The starting design is an antibody Fv set against a YciI family protein from Rhizobium bangladeshense.

The target: MTGSEARDPFKRIAAMMNMQLYAILTRPSQEGVDLRPVLNDHLDYMVELEKDGRVFASGPFSGEDGRPTGHGLTIVRGASLKEAAEIAERDPFVQAGLRAFDIQKWTVNEGQVWLGVTFSDRGGQTR

The starting design: VH: EVQLVESGGGLVQPGGSLRLSCAASGFTLNNNFMHWVRQAPGKGLEWVARIDGYNDLTRYADSVKGRFTISADTSKNTAYLQMNSLRAEDTAVYYCSRPMVIDGKYVAVWGQGTLVTVSS VL: DIQMTQSPSSLSASVGDRVTITCRASQDISSFLAWYQQKPGKAPKLLIYSASKLASGVPSRFSGSRSGTDFTLTISSLQPEDFATYYCQQSYSATWTFGQGTKVEIK

All the complexes here are modelled, and every binding outcome is a prediction rather than a measurement. H: and L: mark the antibody's heavy and light chains, each numbered sequentially; residues without a prefix are the target's.

The antibody straddles the target's helical stretch around E89 and Q95. H:R50 and H:R59 form salt bridges with E89, H:F33 rests on E89, V94 and Q95, and L:S91 hydrogen-bonds to Q95. CDR-H2 reaches the strand carrying F101, CDR-H3 covers P37 and V38, and the light chain meets D41 and E48 on another helix. Each trial mutates the best design so far, the incumbent.

Does H:R98→W affect binding? It seems to: predicted binding weakens sharply. This arginine, at the base of CDR-H3, only grazes A96 and G97, and the tryptophan variant finds no reliable pose. So faint a contact hardly explains the loss; perhaps the arginine also supports the loop.

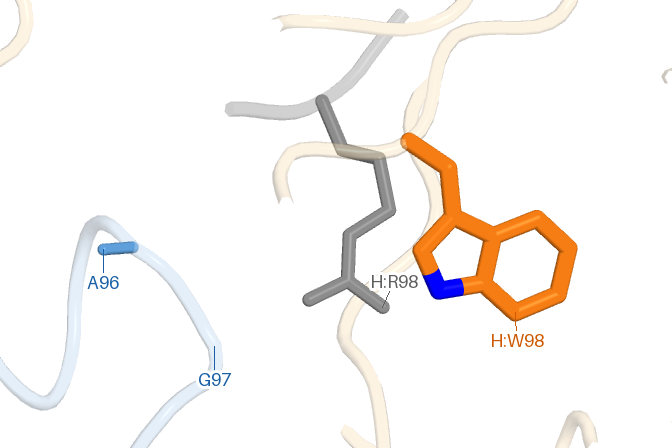
H:R98→W beside A96 and G97, with the old side chain gray, the new one orange and the target blue. Each close-up shows one of several predicted models, with close polar atoms joined by dashes; some don't hold up in repeat predictions, and the text doesn't count them.

How does H:R59→G affect the thermodynamic favourability of binding? The prediction goes down. Glycine cannot make this CDR-H2 arginine's salt bridge to E89, and the variant's placement becomes uncertain. The charge pair probably helps anchor the loop.

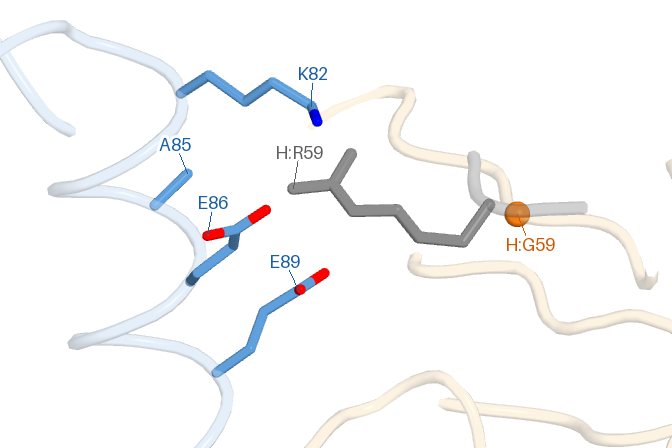
H:R59→G with K82, A85, E86 and E89.

Is the H:G104→L variant a weaker or stronger partner? Much weaker, the model suggests. The glycine in CDR-H3 just brushes D34 and P37, and with leucine no dependable complex emerges. The loop may need glycine's backbone freedom, or lack room for a side chain.

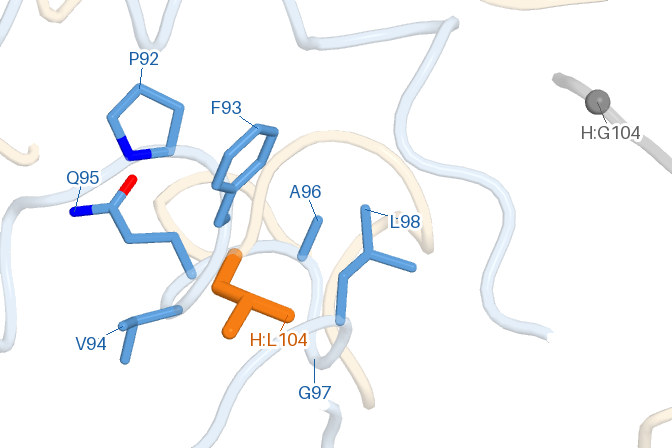
H:G104→L overlaid on the earlier pose, with target residues P92 through L98.

How does L:A94→P stack up against the incumbent? Ahead, in predicted binding, so it becomes the new incumbent. Alanine in CDR-L3 scarcely reaches E89, whereas proline packs against both E86 and E89. Its ring may fill the space while stiffening the loop. Elsewhere, H:L57 shifts from F101 to E89, and L:Y49 gains a hydrogen bond to the P37 backbone.

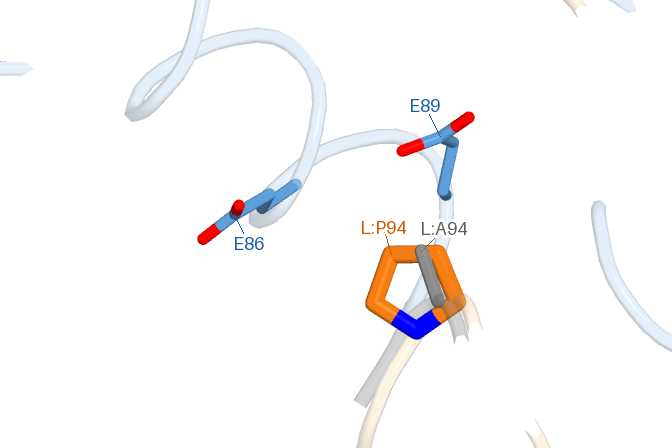
L:A94→P beside E86 and E89.

Does H:N55→Y change how the antibody binds? Apparently so: modelled binding falls steeply. The CDR-H2 asparagine hydrogen-bonds to the backbone of F101, while the tyrosine variant cannot be placed with confidence. A short amide suits a strand's backbone, and a long aromatic side chain probably cannot reproduce that geometry.

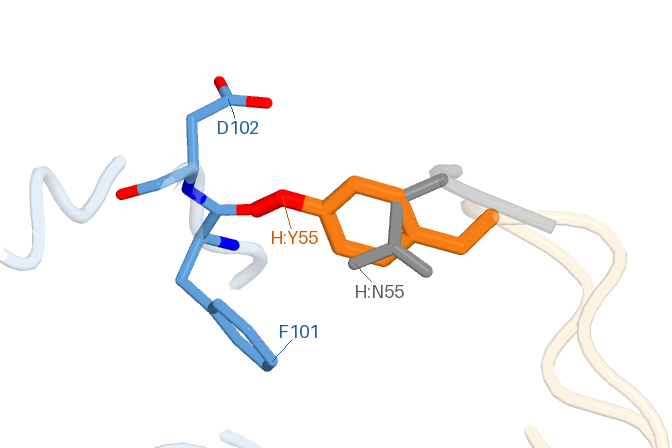
H:N55→Y near F101 and D102.

What does H:L57→P do to the favourability of binding? It is predicted to plummet. Leucine lies against E89, and proline leaves the pose unresolved. Proline has less reach and restricts the backbone, which here might distort the CDR-H2 segment between H:N55 and H:R59.

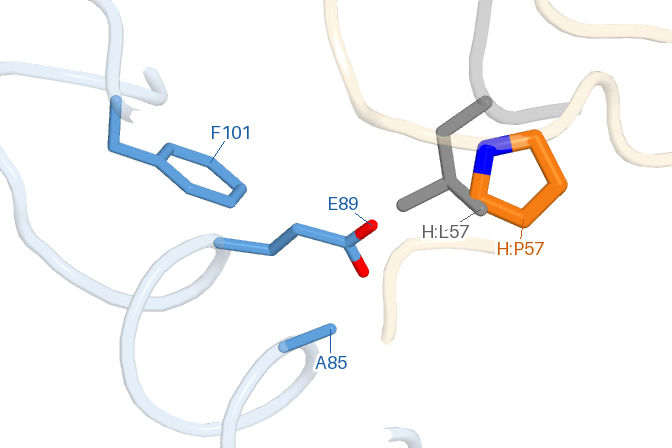
H:L57→P with A85, E89 and F101.

Does H:F33→L make a weaker or stronger partner? Neither, by the prediction, and the incumbent stays. In CDR-H1, phenylalanine packs on V94 and Q95; leucine only skims V94 through G97. Hydrogen bonds from H:N31 to the S29 backbone and from H:Y54 to D102 also disappear. The contacts do not explain why this costs so little, though leucine does keep the position hydrophobic.

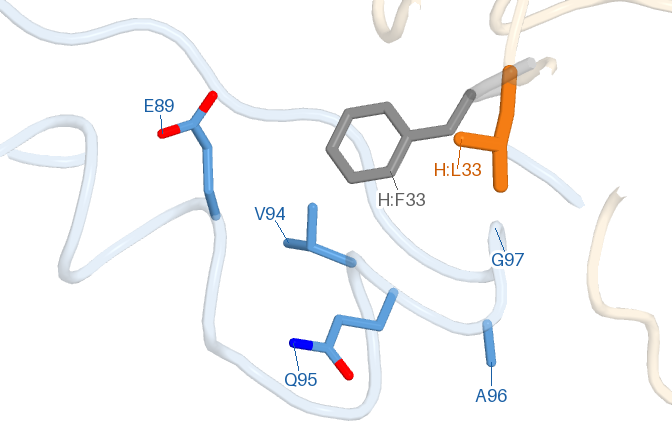
H:F33→L with E89, V94, Q95, A96 and G97.

Where does H:R59→F stand against the incumbent? Far behind in computed binding. The partner for E89 is again removed, and no convincing pose remains. Neither glycine nor a bulky ring substitutes for arginine, which suggests that its positive charge matters.

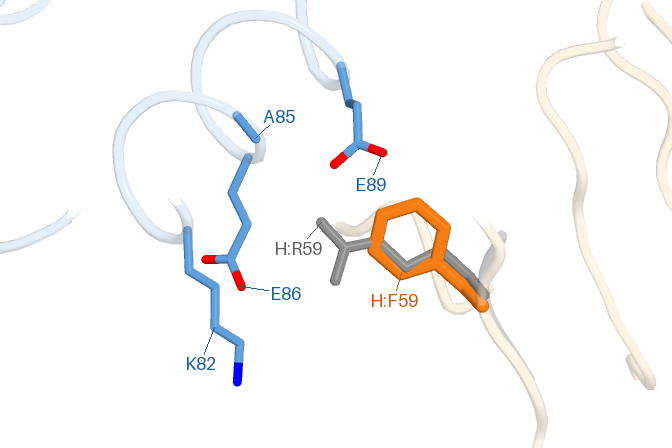
H:R59→F overlaid on the earlier pose, with K82, A85, E86 and E89.

Does H:Y106→D matter to binding? It seems to: predicted binding weakens greatly. This CDR-H3 tyrosine covers V38, and the aspartate variant has no trustworthy placement. A short, charged side chain is probably a poor exchange for an aromatic ring against valine's nonpolar surface.

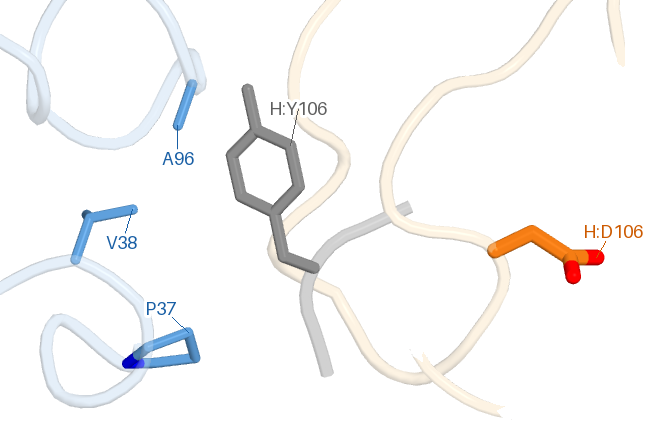
H:Y106→D overlaid on the earlier pose, with P37, V38 and A96.

How does the favourability of binding respond to H:R50→S? It drops a long way in the model. H:R50 supplies CDR-H2's other salt bridge to E89, and with short, neutral serine the complex is poorly defined. It appears that one arginine cannot cover for the other.

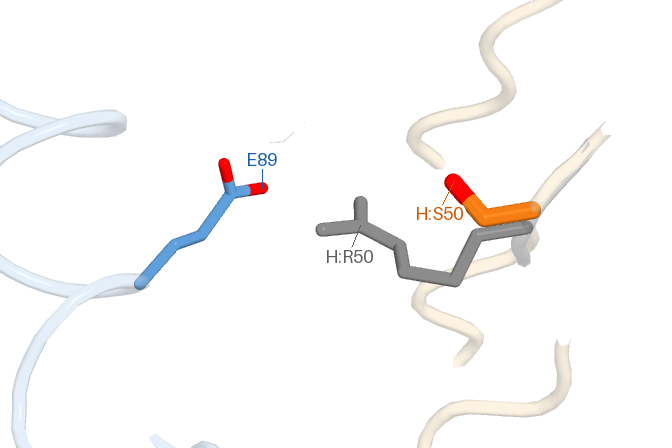
H:R50→S beside E89.

Is H:R98→G a weaker or stronger partner? Far weaker, as predicted binding goes. In the present incumbent, the arginine hydrogen-bonds to the A96 backbone. Glycine offers no side-chain donor, and no clear pose forms. Since shrinking the residue also hurts, tryptophan's bulk is unlikely to be the whole story here.

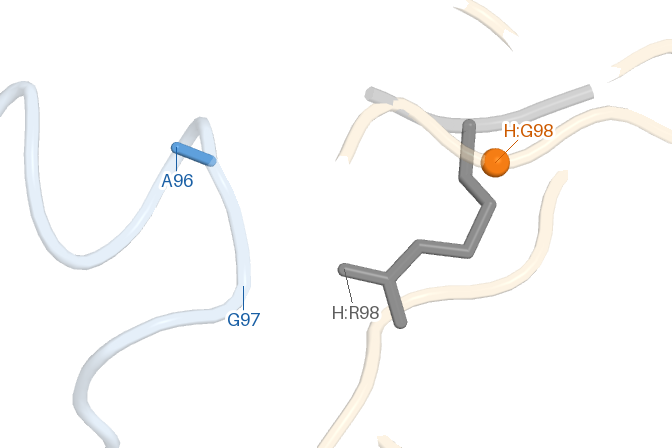
H:R98→G near A96 and G97.

How does H:K105→I compare with the incumbent? It is predicted to bind less well. Both side chains make only a glancing CDR-H3 contact with P37. H:Y106 gains packing on A96 and L:F32 on Q95, while L:Y49 loses its bond to the P37 backbone. These mixed changes offer no clear explanation.

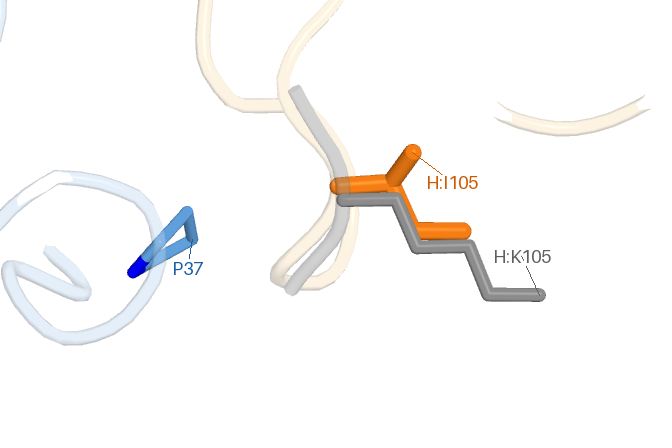
H:K105→I beside P37.

Does H:D52→N have any effect on binding? It appears to: modelled binding weakens. Aspartate and asparagine both sit at the fringe of F101, but the L:Y49 bond to P37 and the packing of L:P94 on E89 are lost. The aspartate's charge may help organise CDR-H2, so that neutralising it shifts the whole fit.

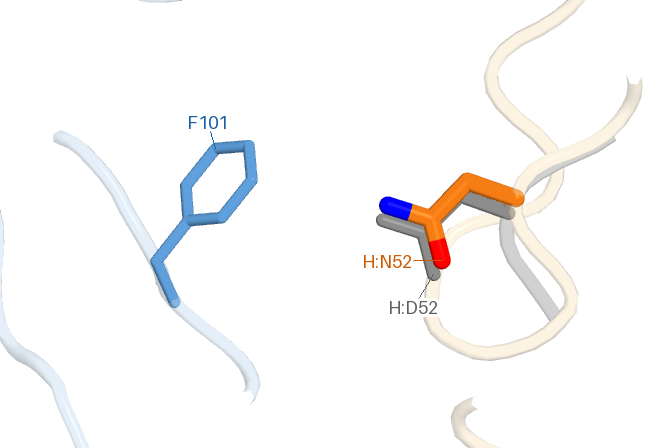
H:D52→N beside F101.

What happens to the favourability of binding with H:R98→Y? The computed decline is large. The arginine's bond to the A96 backbone has no demonstrable replacement, since the variant settles into no firm pose. Tryptophan, glycine and tyrosine all fare badly, suggesting a need for arginine's charge and flexible reach.

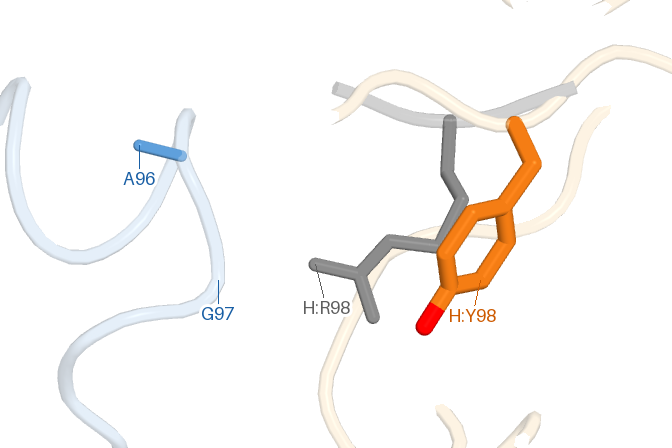
H:R98→Y near A96 and G97.

Is L:Y49→F a weaker or stronger partner? Apparently neither: predicted binding is about level, and the incumbent stays. Without its hydroxyl, this framework residue loses the hydrogen bond to the P37 backbone and only lightly meets P37 and D41. That bond seems dispensable, so its loss alone is unlikely to explain the H:K105→I and H:D52→N results.

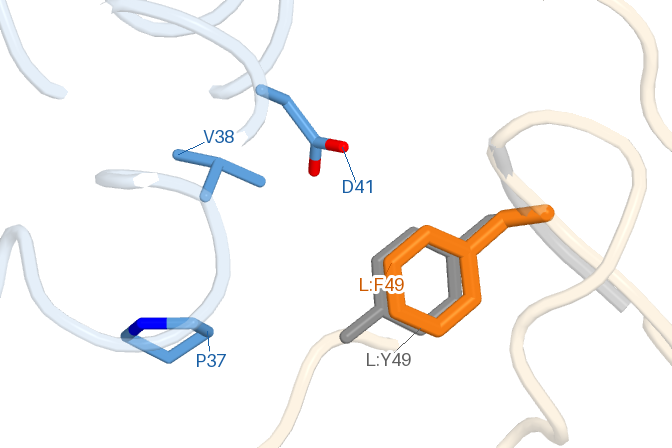
L:Y49→F with P37, V38 and D41.

How does L:W96→Y stack up against the incumbent? Ahead in predicted binding, and it is carried forward. The CDR-L3 tryptophan has no consistent target contact, and tyrosine just reaches Q95. Meanwhile H:F33 gains packing on E89, H:Y106 on A96 and L:F32 on Q95. The smaller ring may let its neighbours settle closer, although H:K105→I shows that the latter two contacts do not guarantee a gain.

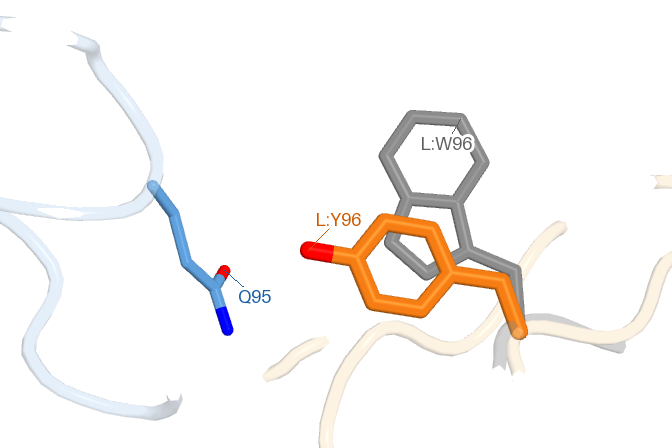
L:W96→Y beside Q95.

The best design overall carries L:A94→P and L:W96→Y. It is predicted to bind far better than the start, with moderate confidence in the modelled interface.

Its sequence: VH: EVQLVESGGGLVQPGGSLRLSCAASGFTLNNNFMHWVRQAPGKGLEWVARIDGYNDLTRYADSVKGRFTISADTSKNTAYLQMNSLRAEDTAVYYCSRPMVIDGKYVAVWGQGTLVTVSS VL: DIQMTQSPSSLSASVGDRVTITCRASQDISSFLAWYQQKPGKAPKLLIYSASKLASGVPSRFSGSRSGTDFTLTISSLQPEDFATYYCQQSYSPTYTFGQGTKVEIK

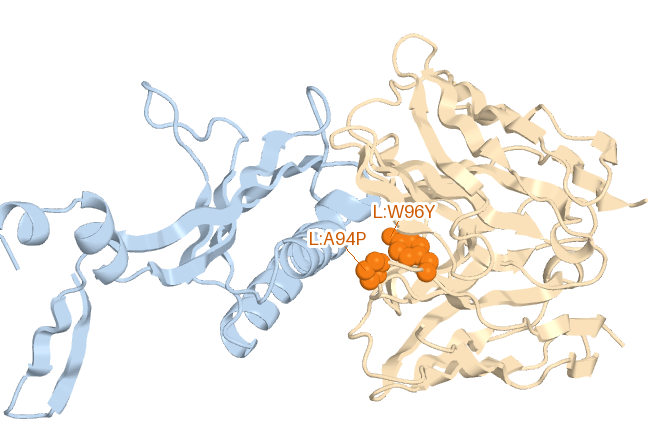
The whole final complex, target pale blue and antibody pale orange, with the side chains at L:P94 and L:Y96 as orange spheres.

What, then, does this target want? The predictions favor arginines at both H:R50 and H:R59 facing E89, a compact amide at H:N55 for the F101 backbone, an aromatic H:Y106 over V38, and arginine at H:R98. In CDR-L3 they favor proline at L:P94 against E86, and tyrosine over tryptophan at L:Y96. H:Y54 on the strands, H:V101 on P37 and L98, L:F32 on Y45, R90 and P92, and the polar contacts of L:S91 with Q95 and L:K53 with D41 also carry the modelled interface, but go untested. H:F33 tolerates leucine, and L:Y49 can spare its hydroxyl.

The predictions argue against stripping the charge from those arginines, H:D52 or H:K105, putting proline at H:L57, adding bulk at H:G104 or H:N55, and facing V38 with an acid. Even a residue that hardly meets the target may be shaping the fit.